Tuning a minibinder against shikimate kinase

The starting design is a helical minibinder of 68 residues, and its second and third helices lie against the target, shikimate kinase from Actinomycetes. Every structure and binding effect described here comes from computation, with none measured.

Target sequence: MRQPAAAEQRGDGRNIVLIGPMGSGKSTVGAALARRLHRPHVDSDHFFVARHGPIPAYFSLHGEQVFRAEEENIVAELLDSPRPSVISLGGGSVLSPRTRELLRDQLVILLDLTEHQAALRLGDGSTRPILGAHPVEAWKRIYAEREQIYRDCADIVMTPDDAHIDVRVDHIVRALNTTSRRDPSV

Starting binder sequence: MSFLEKLDELIDEMFDDLSDDEKEEIKKFMKKLLKKQGVMNNPEDIDVAKDIIELLKPYLIKIVKEKQ

A model of the two together, with the target as the first chain:
Amino acid sequence: MRQPAAAEQRGDGRNIVLIGPMGSGKSTVGAALARRLHRPHVDSDHFFVARHGPIPAYFSLHGEQVFRAEEENIVAELLDSPRPSVISLGGGSVLSPRTRELLRDQLVILLDLTEHQAALRLGDGSTRPILGAHPVEAWKRIYAEREQIYRDCADIVMTPDDAHIDVRVDHIVRALNTTSRRDPSV
Amino acid sequence: MSFLEKLDELIDEMFDDLSDDEKEEIKKFMKKLLKKQGVMNNPEDIDVAKDIIELLKPYLIKIVKEKQ
């Protein structure tokens, strides 16, 4: 990938897209990375909620198929941005073949997470009743269904990382710079 | 002046050719989005908010015009 200079990043024209499982820090890392790179950041779930209200209520009222269709449309809107941005996607966005096709033209970073880290971050589920009585087991099942899809979409895989946010962003920027040296611009 | 007052003024300026009702809808959307994004806590957040509004301007115009 290219060096983190404004001219080189503008010349590439690609968004940086963060994907990964629940608990991987896509929104927090996305906001911090965007500040470092002087780009805007939008999380697609936050965008959805701003437009339609809480996702669980929308899901209950309209069902999964309607939710996924709207999720696809929101992702498409964000990726068709007139300026390069950092975009964080909801964990299930990669299930959409349309979304996966759009991601082929973007710079995709997987923020990976181990089940042990998920257990620490999700706790016993008492604050997240949608995950049910066994939130780590639900997380594991969902991750098993999606892991290969995440890896197939990603240009860069960031290994699980519990470091402070600034260090996590430093690691990502280093990975972006390493990839830039091999691809001197498009 | 508070962050929310600055945001209202910014939207009034950036969308001054829209009706008051259309601008109010944009303000409501942006307040929800920026709250979820954690971009409402410091005076310097107004520059971050501005970048996000500029990114989303074509979308924001589209959704308020489609409600007409």
């Amino acid at each position: 990938m290219r060096q983190p200079a404004a001219a080189e990043q503008r010349g590439d024209g690609r968004n940086i897209v963060l994907i990964g499982p629940m608990g991987s820090g896509k929104s927090t890392v996305g906001a911090a990375l965007a500040r470092r790179l002087h780009r805007p950041h939008v999380d697609s779930d936050h965008f959805f909620v701003a437009r339609h209200g809480p996702i669980p209520a929308y899901f209950s009222l309209h069902g999964e198929q309607v939710f996924r269709a709207e999720e696809e449309n929101i992702v498409a809107e964000l990726l068709d941005s007139p300026r390069p941005s950092v975009i964080s996607l909801g964990g299930g966005s990669v299930l959409s073949p349309r979304t996966r096709e759009l991601l082929r033209d973007q710079l995709v970073i997987l923020l990976d997470l181990t089940e042990h880290q998920a257990a620490l971050r999700l706790g016993d589920g008492s604050t997240r009743p949608i995950l049910g009585a066994h939130p780590v087991e639900a997380w594991k099942r969902i991750y098993a269904e999606r892991e290969q899809i995440y890896r197939d979409c990603a240009d860069i895989v960031m290994t699980p990382d519990d470091a402070h946010i600034d260090v996590r962003v430093d690691h990502i920027v280093r990975a972006l710079n390493t990839t830039s040296r091999r691809d001197p611009s498009v | 002046m508070s962050f929310l007052e600055k945001l209202d003024e910014l939207i009034d300026e950036m969308f001054d050719d829209l009706s008051d009702d259309e601008k109010e809808e944009i303000k409501k959307f942006m307040k929800k989005l920026l709250k979820k994004q954690g971009v409402m806590n410091n005076p310097e957040d107004i520059d971050v908010a501005k970048d996000i509004i500029e990114l989303l301007k074509p979308y924001l115009i589209k959704i308020v015009k489609e409600k007409q």

From the binder's second helix, F29, K32, L33 and K36 rest along the target helix spanning H46 to R51, while Q37 hydrogen-bonds to target H41, D43 and H46. From the third, L55, L56 and Y59 pack against the target, and E54 and K62 form salt bridges with target R83 and E77. Each step mutates the binder and is compared with the reference, the best design so far.

1. Q: I63 only grazes target R51. What does I63L do? A: It scores far below the reference. L63 packs against R51, but binder Y59 loses both its hydrogen bond and its packing with that arginine. The reshaped side chain may disturb its neighbour's contacts.

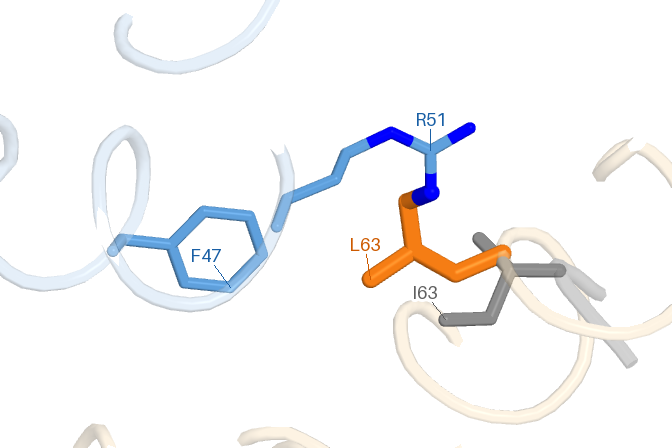
I63L beside target F47 and R51, with the old side chain gray, the new one orange and target residues blue. Each close-up shows one of several predicted models, with close polar atoms joined by dashes; the text goes by what most predictions agree on, which may be fewer bonds.

2. Q: L55 lies against target P40, S81 and S85. How does L55P fare? A: The result is a large predicted loss, with no reliable bound arrangement. Proline lacks a backbone NH and has little reach, so it probably distorts the helix and leaves this patch uncovered.

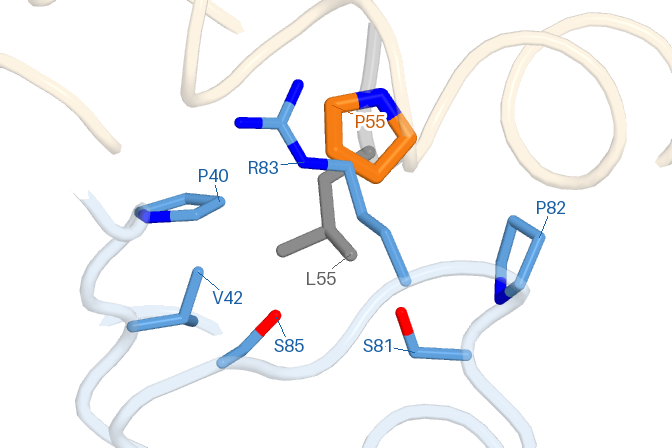
L55P, overlaid on the reference pose, near target P40, S81 and S85.

3. Q: I52 brushes target P40, H41 and V42, as I63 does target R51. What follows from I52V/I63V? A: This is expected to be a much weaker binder. V52 still brushes the same residues, and V63 has no lasting contact. Binder D51 gains packing on target P40, but Q37 loses hydrogen bonds to target H41 and H46, and K62 loses its salt bridge. Shorter side chains may loosen the fit, though neither mutation can be singled out.

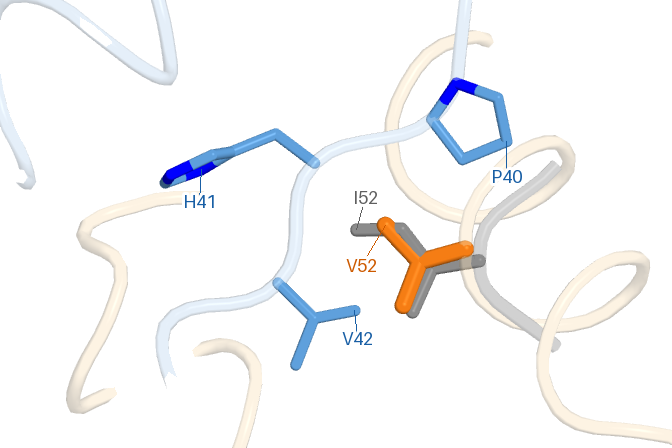
I52V beside target P40, H41 and V42.

4. Q: F29 packs against target F47, A50 and R51. What happens with F29H? A: The variant scores far below the reference, and its placement on the target becomes uncertain. A smaller, more polar ring is probably a poor cover for this largely nonpolar surface.

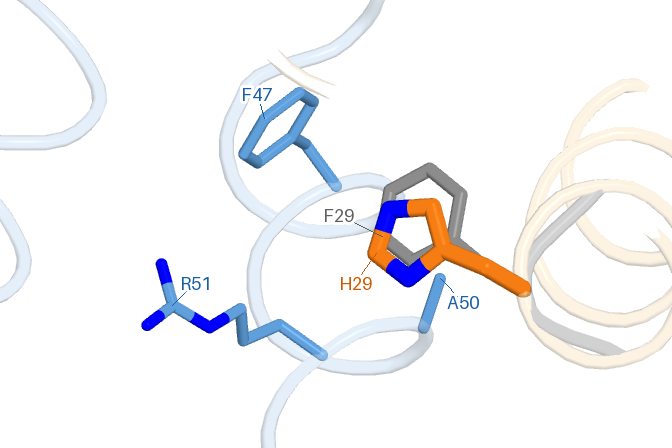
F29H, overlaid on the reference pose, near target F47, A50 and R51.

5. Q: K32 rests on target A50, and L55 on target P40, S81 and S85. What comes of K32R/L55M? A: The pair brings a predicted gain and becomes the reference. R32 keeps its packing and adds a hydrogen bond to the backbone of A50. M55 keeps leucine's contacts and also reaches target V42 and I87. Arginine's extra hydrogen-bond donors and methionine's flexible reach could both help, but their shares are unknown.

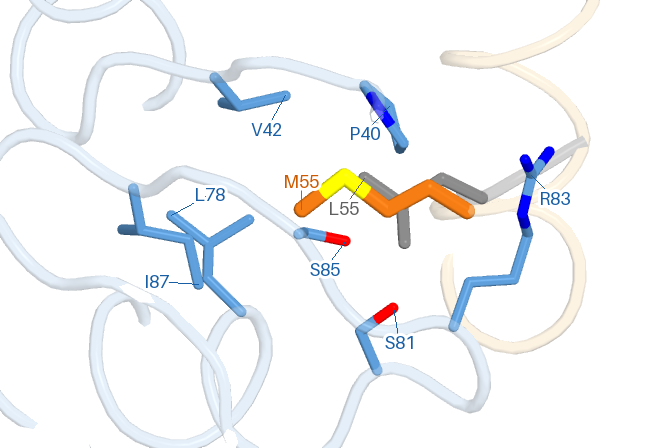
L55M among target P40, V42, S81, S85 and I87.

6. Q: Y59 packs on target F47 and E77 and hydrogen-bonds to target R51. Where does Y59I lead? A: It scores above the reference and is carried forward along with K32R/L55M. I59 gives up the hydrogen bond, keeps F47 and E77, and adds target L78, while binder L56 gains target V42. A compact hydrophobic side chain seems to let this helix settle closer.

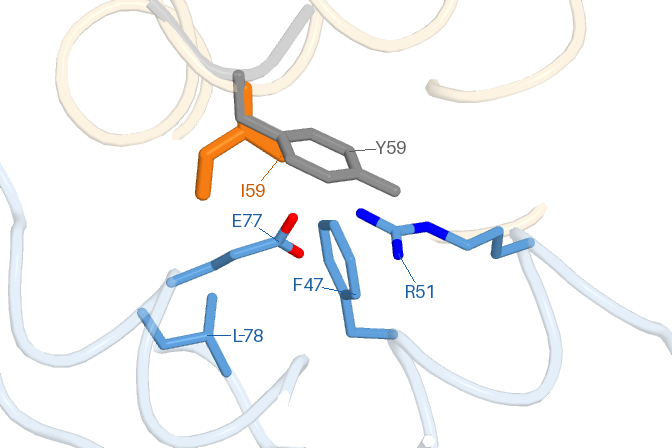
Y59I among target F47, R51, E77 and L78.

7. Q: K23 makes no regular contact with the target, while K36 lies on target H46 and V49. What is the effect of K23R/K36L? A: A large loss is predicted. R23 stays off the target, and L36 keeps lysine's packing and adds a backbone hydrogen bond to H46. Binder L33 and E54 gain packing on target A50 and R83, but L56 leaves target V42 and K62 loses its salt bridge. The binder may have shifted unfavourably.

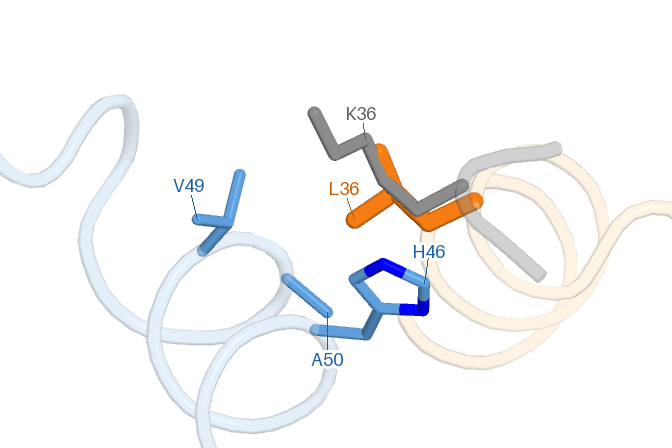
K36L, from K23R/K36L, beside target H46, V49 and A50.

8. Q: What about K36L alone, at that same contact with target H46 and V49? A: It is expected to be a weaker binder than the reference, though the drop is smaller than with the pair. L36 again keeps the packing and adds the backbone hydrogen bond, so the contacts do not explain the loss. Lysine's charged tip may suit this spot better.

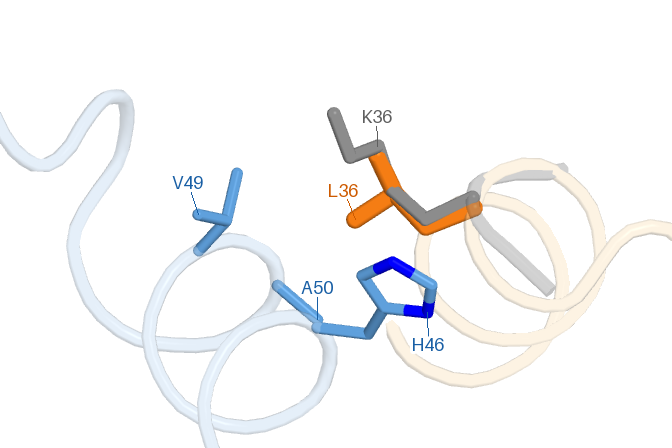
K36L alone, beside target H46, V49 and A50.

9. Q: I52 sits in light contact with target P40, H41 and V42. How does I52E compare? A: It scores far below the reference. E52 packs on H41, while binder Q37 loses its hydrogen bond to target H46. A carboxylate may be costly in this sheltered position and unsettle its neighbours.

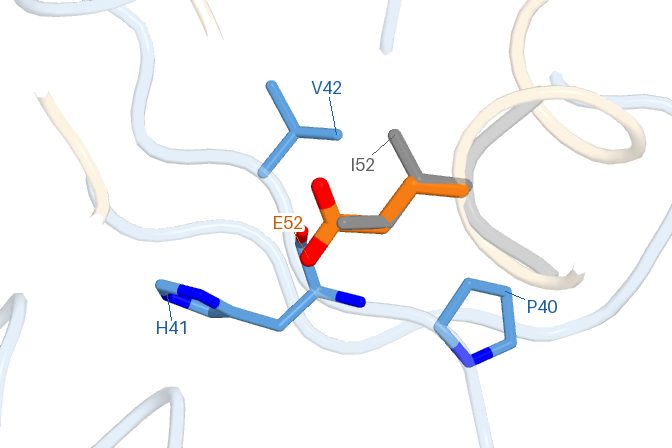
I52E beside target P40, H41 and V42.

10. Q: K6 has no stable target contact, and K62 pairs with target E77. What does K6Q/K62R do? A: Predicted binding is about unchanged, so the reference stays. Q6 remains off the interface and R62 keeps the salt bridge, as one might expect when the positive charge is preserved.

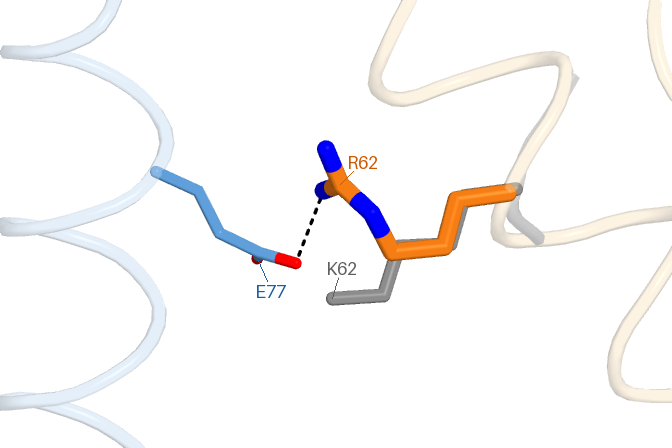
K62R, from K6Q/K62R, beside target E77.

11. Q: K36 touches target H46 and V49, while binder D51 packs on target P40 and forms a salt bridge with target R83. What results from K36H/D51F? A: The predicted loss is large, and no dependable pose emerges. Phenylalanine cannot form that salt bridge, and histidine lacks lysine's reach and reliable charge. Either or both could be responsible.

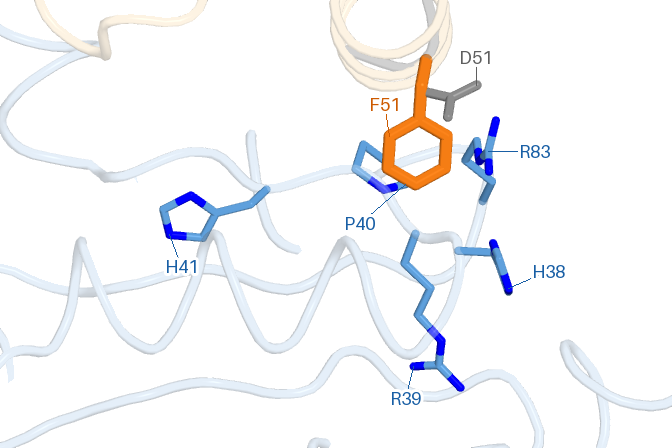
D51F, overlaid on the reference pose, near target P40, H41 and R83.

12. Q: How does K62R alone do, opposite lysine's partner, target E77? A: It scores about level with the reference and is not kept. The salt bridge persists, suggesting that either positive side chain serves.

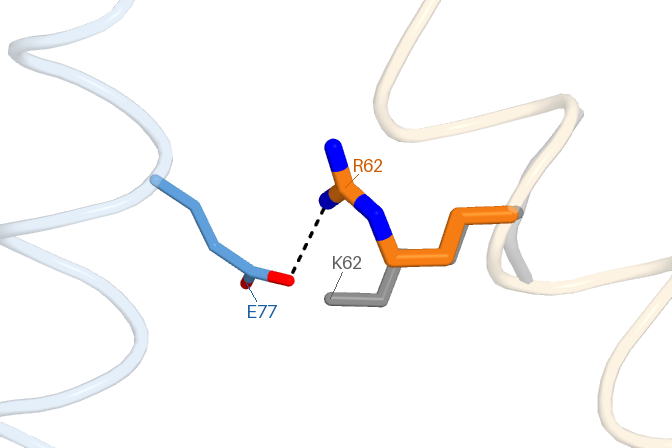
K62R alone, beside target E77.

13. Q: I52 just reaches target P40, H41 and V42. What happens with I52F? A: A much weaker binder is expected. F52 packs on P40 and H41, and binder L33 gains target A50, but L56 loses target V42. The ring may prop the helix away. With the valine and glutamate variants, this suggests that the site depends on isoleucine's particular size and nonpolar shape.

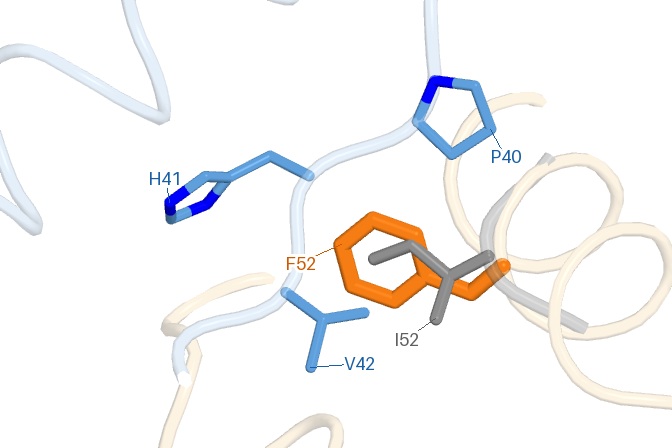
I52F beside target P40, H41 and V42.

14. Q: L4, in the first helix, has no lasting contact with the target. What does L4S do? A: Little change is predicted, and the reference stands. S4 is also off the interface, which probably explains the indifference.

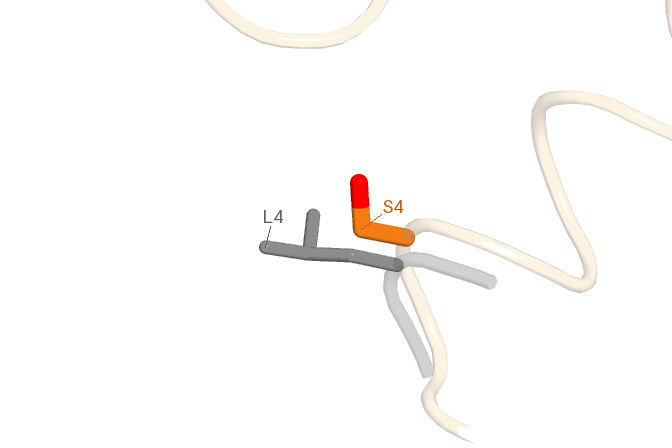
L4S, with no target residue close enough to show.

15. Q: Neither K31 in the second helix nor M40 in a binder loop touches the target consistently. How does K31H/M40G fare? A: It scores about the same as the reference and is not adopted. Neither new residue engages the target, so the interface is probably little affected.

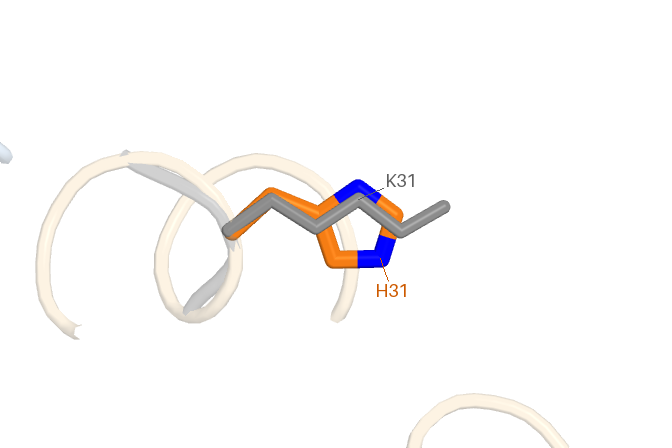
K31H, with no target residue near enough to draw.

The best design overall is the reference from step 6, carrying K32R/L55M/Y59I. It scores far above the start, and its interface is predicted with confidence.

Final binder sequence: MSFLEKLDELIDEMFDDLSDDEKEEIKKFMKRLLKKQGVMNNPEDIDVAKDIIEMLKPILIKIVKEKQ

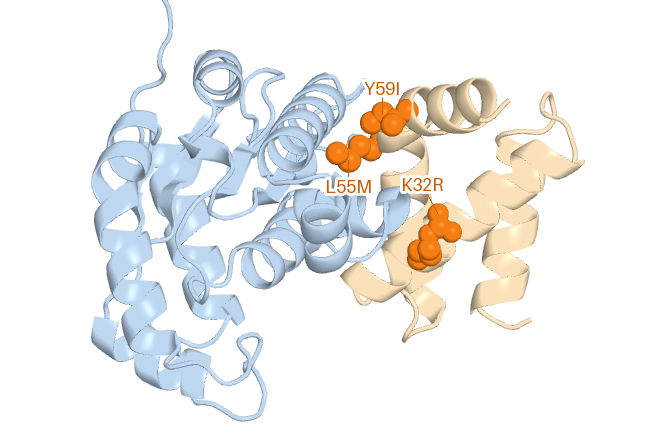
The final complex, with the target pale blue, the binder pale orange and side chains that differ from the start as orange spheres.

For this target, the predictions favor a hydrophobic centre: phenylalanine at binder position 29 over target F47, A50 and R51, methionine at 55 reaching target V42 and I87, and isoleucine at 59 against target F47 and L78, supported by L33 and L56. Around it, they favor keeping polar partners: R32 at the backbone of target A50 (tested only together with M55), lysine at 36, Q37 hydrogen-bonding to target H41, D43 and H46, acidic D51 and E54 facing target R83, and lysine or arginine at 62 facing target E77.

The predictions also favor leaving isoleucine at binder positions 52 and 63, light as their contacts are. They argue against proline at 55, histidine at 29, leucine at 36 and the K36H/D51F pair, and against trusting an added contact that comes at a neighbour's expense.